Designing a Nanobody Against Ribosomal Protein mL49

The target is large ribosomal subunit protein mL49 from Mucorineae.

Target sequence: MSLSRLFTISAIQTSKRFYSTPTYFVSRTTNKGLPVYSEYKNGGTRLLTIVRRIKGDANALIKDINADFPEAVVSLNAKTQQVVIKGHHVNEIKEWLINKGF

Starting nanobody, numbered sequentially rather than by an antibody scheme: QLQLVESGGGLVQAGGSLRLSCTASGRPFYMGWFRQGPGKEREFVASIFWNSGTPYYADSVKGRFTISRDNAKNTLYLQMNSLKSEDTAVYYCAKINKLSSNYSQISDSYVSVWGKGTRVTVSS

This is the structural model for those sequences.
Amino acid sequence: MSLSRLFTISAIQTSKRFYSTPTYFVSRTTNKGLPVYSEYKNGGTRLLTIVRRIKGDANALIKDINADFPEAVVSLNAKTQQVVIKGHHVNEIKEWLINKGF
Amino acid sequence: QLQLVESGGGLVQAGGSLRLSCTASGRPFYMGWFRQGPGKEREFVASIFWNSGTPYYADSVKGRFTISRDNAKNTLYLQMNSLKSEDTAVYYCAKINKLSSNYSQISDSYVSVWGKGTRVTVSS
């Protein structure tokens, strides 16, 4: 059994025996929702998908997204620690985050 | 390494039914079925988001085919009803890596892992 396959974010969330910090973590809101939102530009003709509440290495999150979605246009707003994905993909990104263990 | 193994293919009369299975060694968040008929390019059939179970279908199979999954068995299913001769193909289980606003057509270029395929023959 590979160590990399056992080292998941969900395992960290459910066990006090975990002694290392994950590379990144996406914290759910107080209502237990994933912090993924649409952002509209210029009257709604440009859509963005925003991932908030990222702790740790947000560039590692981008790398994981691009590994599964090579054609996705993904950037980091380093001032806000937010990951920005071109297009309207809120539900897809939420599903993806759940699959990763968030 | 993710591994996908299909089963359930065979010979069936037109109007009949068949259920395909795909056992996965892991759980990709987005999976589906593609098929390749004689002399044709490989085409999208159906897809499913693993967690929600939300399905999508190519127009040619909508209403006849049902995609589903079993979390306990790490298994993807394709229930094929009202089969037609045009459904004759090798069917492939696939891991799909695409964000899209249109899930009724997905190019096979977005597939990162293929199964080996299972043959379905629909006789008239």

Every structure and outcome here is a computed prediction, not a measurement.

1. The first variant changes binder asparagine 51 to tyrosine, serine 100 to lysine, tyrosine 103 to leucine and tyrosine 110 to aspartate. Predicted affinity decreases. In the starting design, Asn51 rests against target Ile98 and Tyr103 hydrogen-bonds to target Glu92, while Ser100 and Tyr110 only graze the surface. Leucine cannot supply that hydrogen bond, which may contribute, but the variant has no reliable placement and no single edit can be blamed. The starting design remains the current lead.

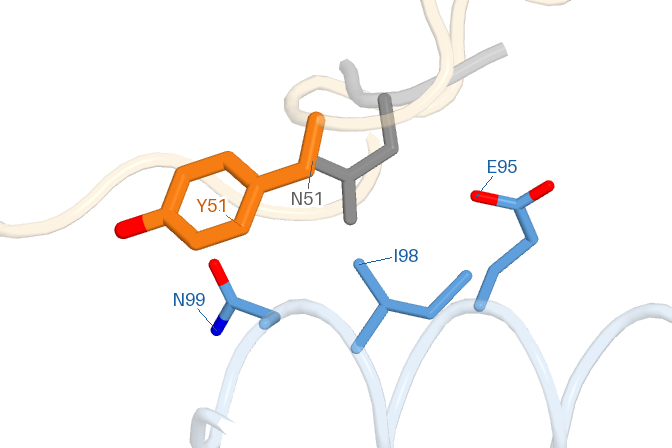
Binder asparagine 51 (gray, the old side chain) to tyrosine (orange, the new), with target Glu95, Ile98 and Asn99 in blue. Throughout, dashed lines are the polar contacts of just the one model drawn; the text counts only contacts that most of the models share.

2. Binder proline 28 goes to leucine, lysine 98 to proline, leucine 99 to methionine and glutamine 105 to lysine. Predicted affinity increases greatly. Leu28 makes a backbone hydrogen bond to target Asn99, and Pro98 sits against target Phe69, where their predecessors hardly made contact. Met99 keeps target Phe69 and His89, trading Glu92 and Ile93 for Ala72, while position 105 has no lasting contact before or after. Binder Arg27 also gains a salt bridge to target Asp68, although a few other contacts lapse. Better nonpolar packing around Phe69 plausibly helps, but the credit belongs to the set. All four edits carry forward into the current lead.

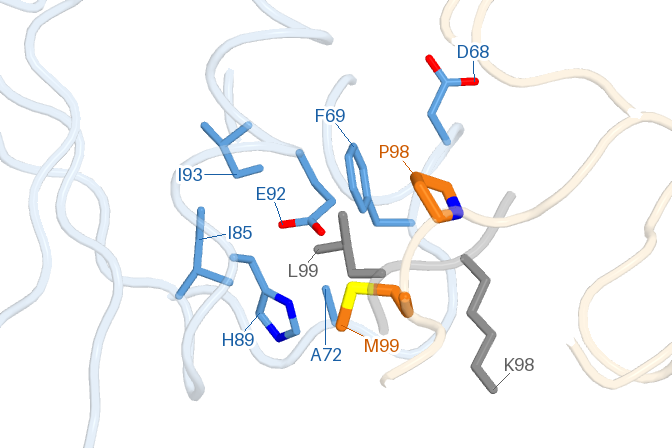
Binder leucine 99 to methionine and lysine 98 to proline, with target residues including Phe69, Ala72 and His89.

3. This variant combines binder phenylalanine 29 to leucine, phenylalanine 49 to tyrosine, asparagine 51 to valine and proline 98 to leucine. The result is a large decrease in predicted affinity. In the current lead, Phe29 and Pro98 both meet target Phe69, Phe49 lies against target Glu92 and Glu95, and Asn51 hydrogen-bonds to target Asn99. Disturbing so much of the interface together may be too costly, though the modelled complex is too uncertain to show which loss matters.

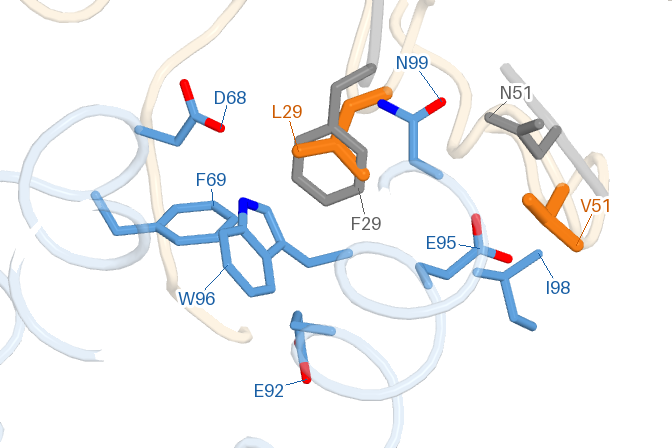
Binder phenylalanine 29 to leucine and asparagine 51 to valine, with target residues including Phe69, Trp96, Ile98 and Asn99.

4. The only edit is binder phenylalanine 29 to tyrosine. Predicted affinity decreases sharply. Phe29 nestles among target Asp68, Phe69, Glu95, Trp96 and Asn99, whereas the tyrosine variant cannot be placed with confidence. The two side chains differ by just a hydroxyl, suggesting that this partly aromatic site has little room for extra bulk or a buried polar group.

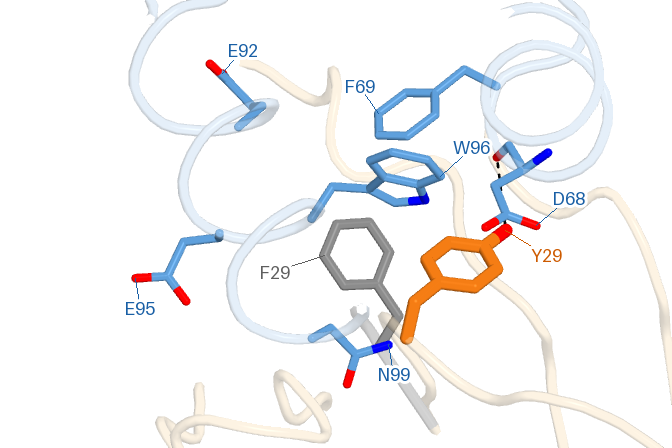
Binder phenylalanine 29 to tyrosine, with target residues including Phe69, Trp96 and Asn99.

5. Binder asparagine 51 changes to valine, threonine 54 to serine, proline 98 to glycine and methionine 99 to phenylalanine. Together they decrease predicted affinity greatly. Val51 still touches target Ile98 and Asn99 but loses the hydrogen bond, and position 54 gives up a faint contact with target Glu95. Gly98 exchanges packing against target Phe69 for a backbone hydrogen bond to Asp68. Phe99 reaches further than methionine, adding target Ile85, Glu92 and Ile93, so broader contact does not guarantee a better design. The missing amide or a more flexible loop may be responsible, but the edits are not separated.

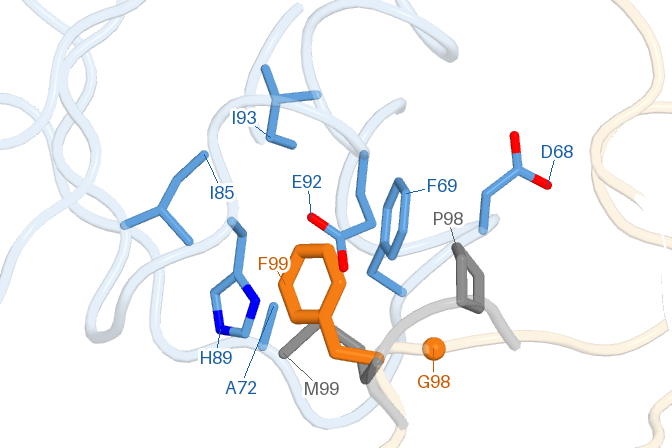
Binder methionine 99 to phenylalanine and proline 98 to glycine, with target residues including Asp68, Phe69, Ile85 and His89.

6. Changing binder leucine 28 to histidine produces a large decrease in predicted affinity. The backbone hydrogen bond to target Asn99 fades to a glancing contact. Binder Asn51 also loses its bond to Asn99, and Phe29 no longer meets target Glu95. Histidine has the same backbone as leucine, so the side chain probably acts indirectly, by influencing how the loop sits.

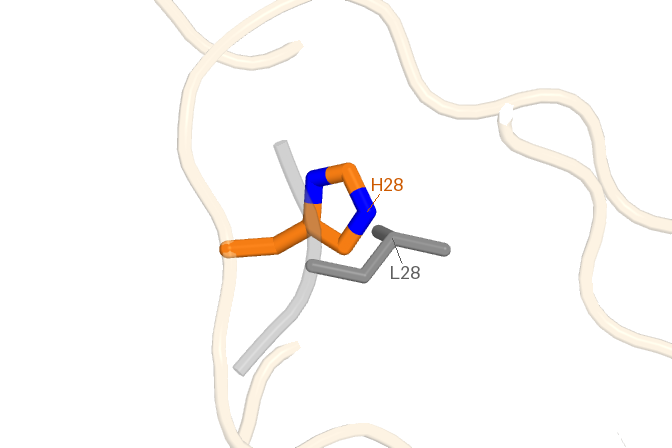
Binder leucine 28 to histidine, with no target residue near enough to draw.

7. Binder phenylalanine 49 is changed to aspartate. Predicted affinity decreases steeply. The phenyl ring lies against target Glu92 and Glu95, neighbors on one face of a helix. Aspartate removes that packing surface and would bring a negative charge toward two others. Both effects are plausible, although the model offers no dependable arrangement in which to check them.

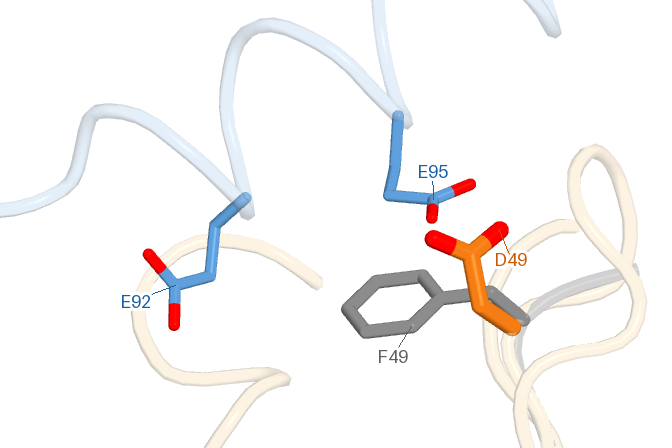
Binder phenylalanine 49 to aspartate, overlaid on the earlier design's pose, with target Glu92 and Glu95.

8. The binder edits are arginine 27 to tyrosine, phenylalanine 29 to leucine, asparagine 51 to glycine and tyrosine 103 to threonine. A large decrease in predicted affinity follows. Tyr27 hydrogen-bonds to target Asp68 and Asn99 but cannot form a salt bridge. Leu29 retains target Phe69, Trp96 and Asn99 while losing Asp68 and Glu95. Gly51 scarcely reaches the target, and Thr103 loses the bond to target Glu92. Binder Ser101 and Asn102 now bond to that glutamate, apparently without making up for the combined losses.

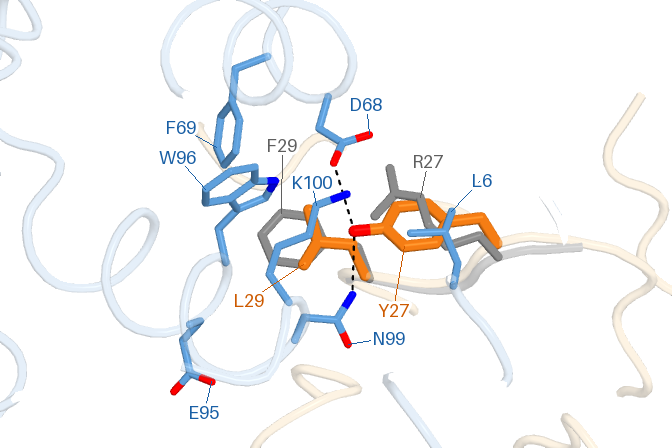
Binder phenylalanine 29 to leucine and arginine 27 to tyrosine, with the old binder overlaid on the new pose and target residues including Asp68, Phe69, Trp96 and Asn99.

9. Here binder arginine 27 goes to glutamine, phenylalanine 29 to arginine, asparagine 51 to glutamine and asparagine 97 to serine. Predicted affinity decreases greatly. Glutamine lacks the charge that pairs Arg27 with target Asp68, and arginine at 29 would put a charge beside target Phe69 and Trp96. The contacts of Asn51 with target Asn99 and of Asn97 with target Pro70 are also at risk. These remain inferences, because the variant's position is unresolved.

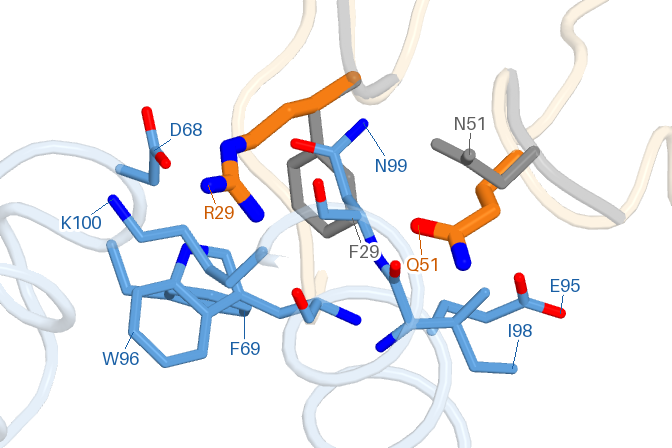
Binder phenylalanine 29 to arginine and asparagine 51 to glutamine, overlaid on the earlier design's pose, with target residues including Phe69, Trp96, Ile98 and Asn99.

10. With binder phenylalanine 49 changed to asparagine, predicted affinity decreases by a wide margin, and no trustworthy complex emerges. Asparagine is neutral, so charge repulsion cannot explain both this result and that of aspartate in variant 7. The likelier common cause is loss of the large ring that covers target Glu92 and Glu95. Even charged residues offer methylene groups for nonpolar packing.

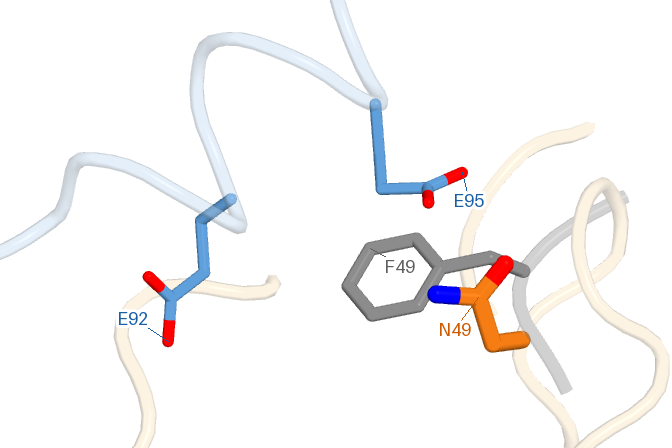
Binder phenylalanine 49 to asparagine, with target Glu92 and Glu95.

11. The next edit is binder arginine 27 to leucine. It greatly decreases predicted affinity. Arg27 forms a salt bridge with target Asp68 and a hydrogen bond with target Asn99, whereas Leu27 finds no stable partner. Binder Asn51 loses its bond to Asn99 as well. A long, positively charged donor seems to suit this position, consistent with variant 8, where tyrosine offers hydrogen bonds but no charge.

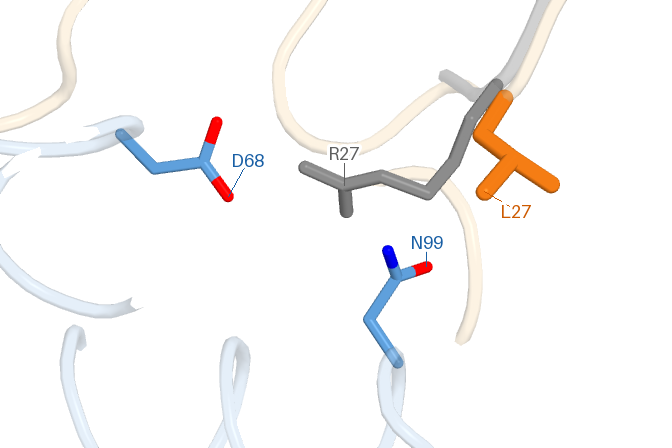
Binder arginine 27 to leucine, with target Asp68 and Asn99.

12. Binder asparagine 102 is changed to serine, and predicted affinity increases. Neither residue makes a persistent contact with the target, so direct interactions do not explain the gain. The neighboring binder Tyr103 does add a hydrogen bond to target Asn91, perhaps because the smaller serine lets the loop settle differently. The edit carries forward, and this variant becomes the current lead.

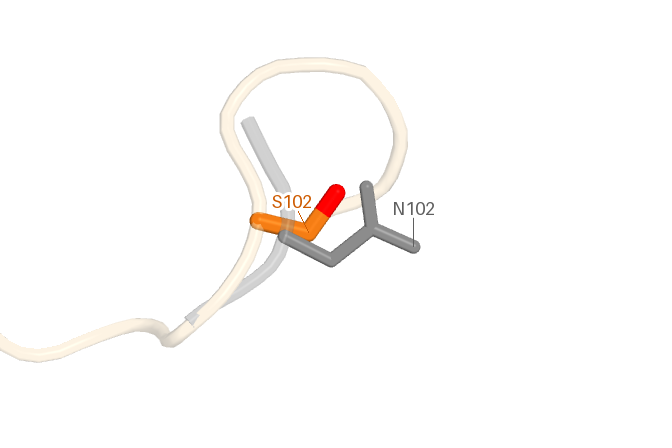
Binder asparagine 102 to serine, with no target residue near enough to draw.

13. This variant changes binder serine 52 to arginine. Predicted affinity decreases. Serine's hydrogen bond to target Glu95 becomes a salt bridge, Arg52 touches target Ile98, and binder Lys95 pairs with target Asp68. However, binder Phe49 loses contact with target Glu92, and Tyr103 loses its bond to target Asn91. Accommodating the long side chain may shift the binder enough to outweigh the new charge pairs, and the current lead keeps serine.

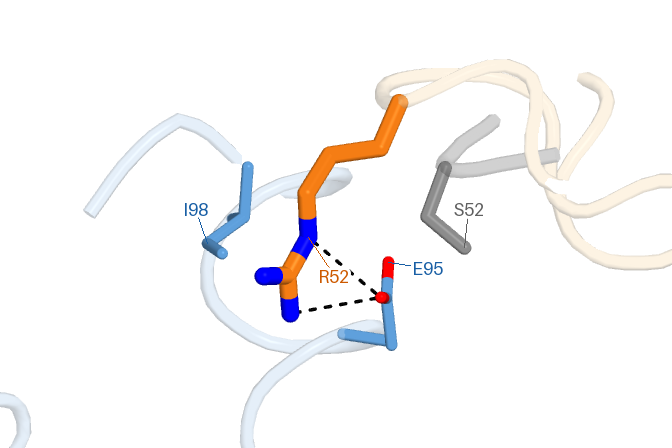
Binder serine 52 to arginine, with target Glu95 and Ile98.

14. Binder arginine 27 goes to glycine, leucine 28 to tyrosine, phenylalanine 49 to leucine and asparagine 97 to arginine. The decrease in predicted affinity is large. Glycine cannot bridge to target Asp68, and leucine offers less surface to target Glu92 and Glu95. The other edits replace residues that touch target Asn99 and Pro70. Earlier single edits show that binder positions 27, 28 and 49 are sensitive, but without a credible placement the cause here stays open.

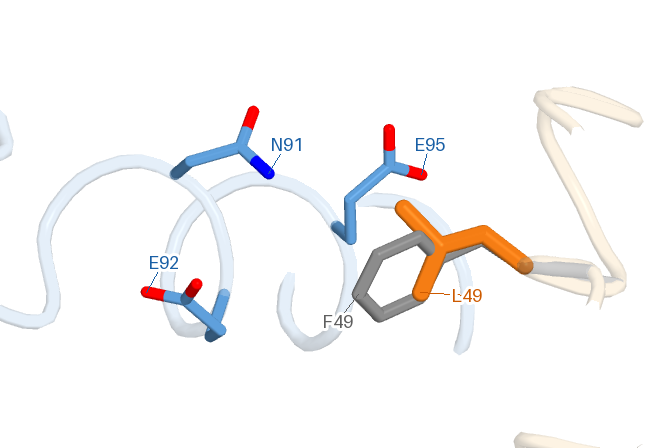
Binder phenylalanine 49 to leucine, overlaid on the earlier design's pose, with target Asn91, Glu92 and Glu95.

15. This variant joins binder phenylalanine 29 to histidine, phenylalanine 49 to lysine, asparagine 97 to phenylalanine and methionine 99 to leucine. Predicted affinity decreases sharply. Lysine might seem a natural partner for target Glu92 and Glu95, yet the model cannot confidently seat this combination. Replacing both interface phenylalanines with more polar residues is a likely cause, though added bulk near target Pro70 or the return to Leu99 could contribute.

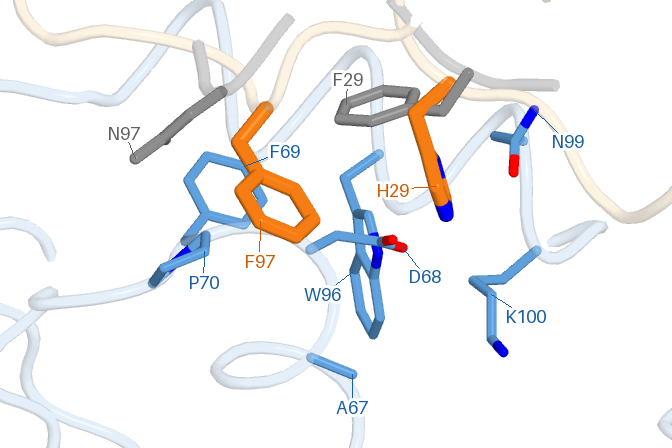
Binder asparagine 97 to phenylalanine and phenylalanine 29 to histidine, overlaid on the earlier design's pose, with target residues including Phe69, Pro70 and Trp96.

16. Changing binder proline 98 to alanine greatly decreases predicted affinity. Pro98 rests against target Phe69 and Glu92. Ala98 keeps Phe69 and gains a backbone hydrogen bond to target Asp68, but loses Glu92. Binder Phe49 also leaves Glu92, and Tyr103 releases target Asn91. Glycine makes the same backbone bond in variant 5, which also fares poorly, suggesting that proline's ring and its restraint on the loop are worth more than that bond.

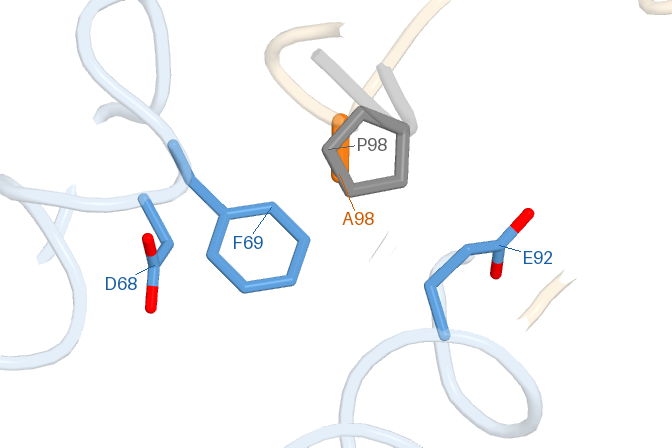
Binder proline 98 to alanine, with target Asp68, Phe69 and Glu92.

The best design overall is variant 12, with a confidently modelled interface and much higher predicted affinity than the start. It carries proline 28 to leucine, lysine 98 to proline, leucine 99 to methionine, asparagine 102 to serine and glutamine 105 to lysine.

Final sequence: QLQLVESGGGLVQAGGSLRLSCTASGRLFYMGWFRQGPGKEREFVASIFWNSGTPYYADSVKGRFTISRDNAKNTLYLQMNSLKSEDTAVYYCAKINPMSSSYSKISDSYVSVWGKGTRVTVSS

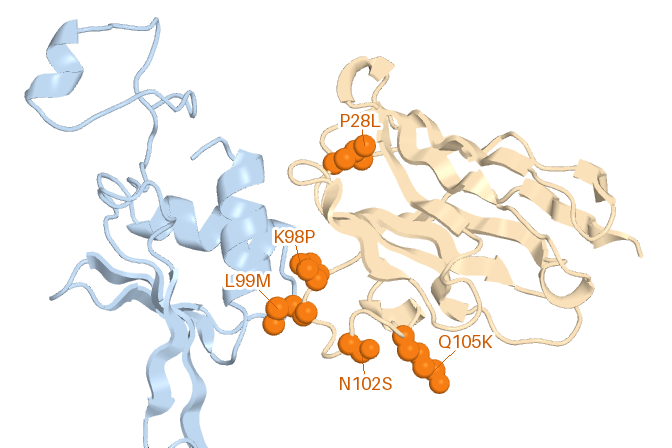
The final complex, with the target pale blue, the binder pale orange and side chains that differ from the start as orange spheres.

The predictions favor a binder that packs closely around target Phe69 and along the helix from Asn91 to Asn99. Single edits give the clearest support to binder Phe29 beside target Phe69 and Trp96, Phe49 across target Glu92 and Glu95, a rigid Pro98, and a positive Arg27 facing target Asp68. They also favor leucine over histidine at binder position 28, and small serines at 52 and 102. Hydrogen bonds from binder Asn51 and Tyr103 and packing by Asn97 and Met99 complete the interface, though these positions are never edited alone.

The predictions disfavor an added hydroxyl at binder position 29, small polar residues at 49, a nonpolar replacement for Arg27, and alanine in place of Pro98. An extra salt bridge or hydrogen bond is not expected to help when it comes at the cost of the existing fit along the helix.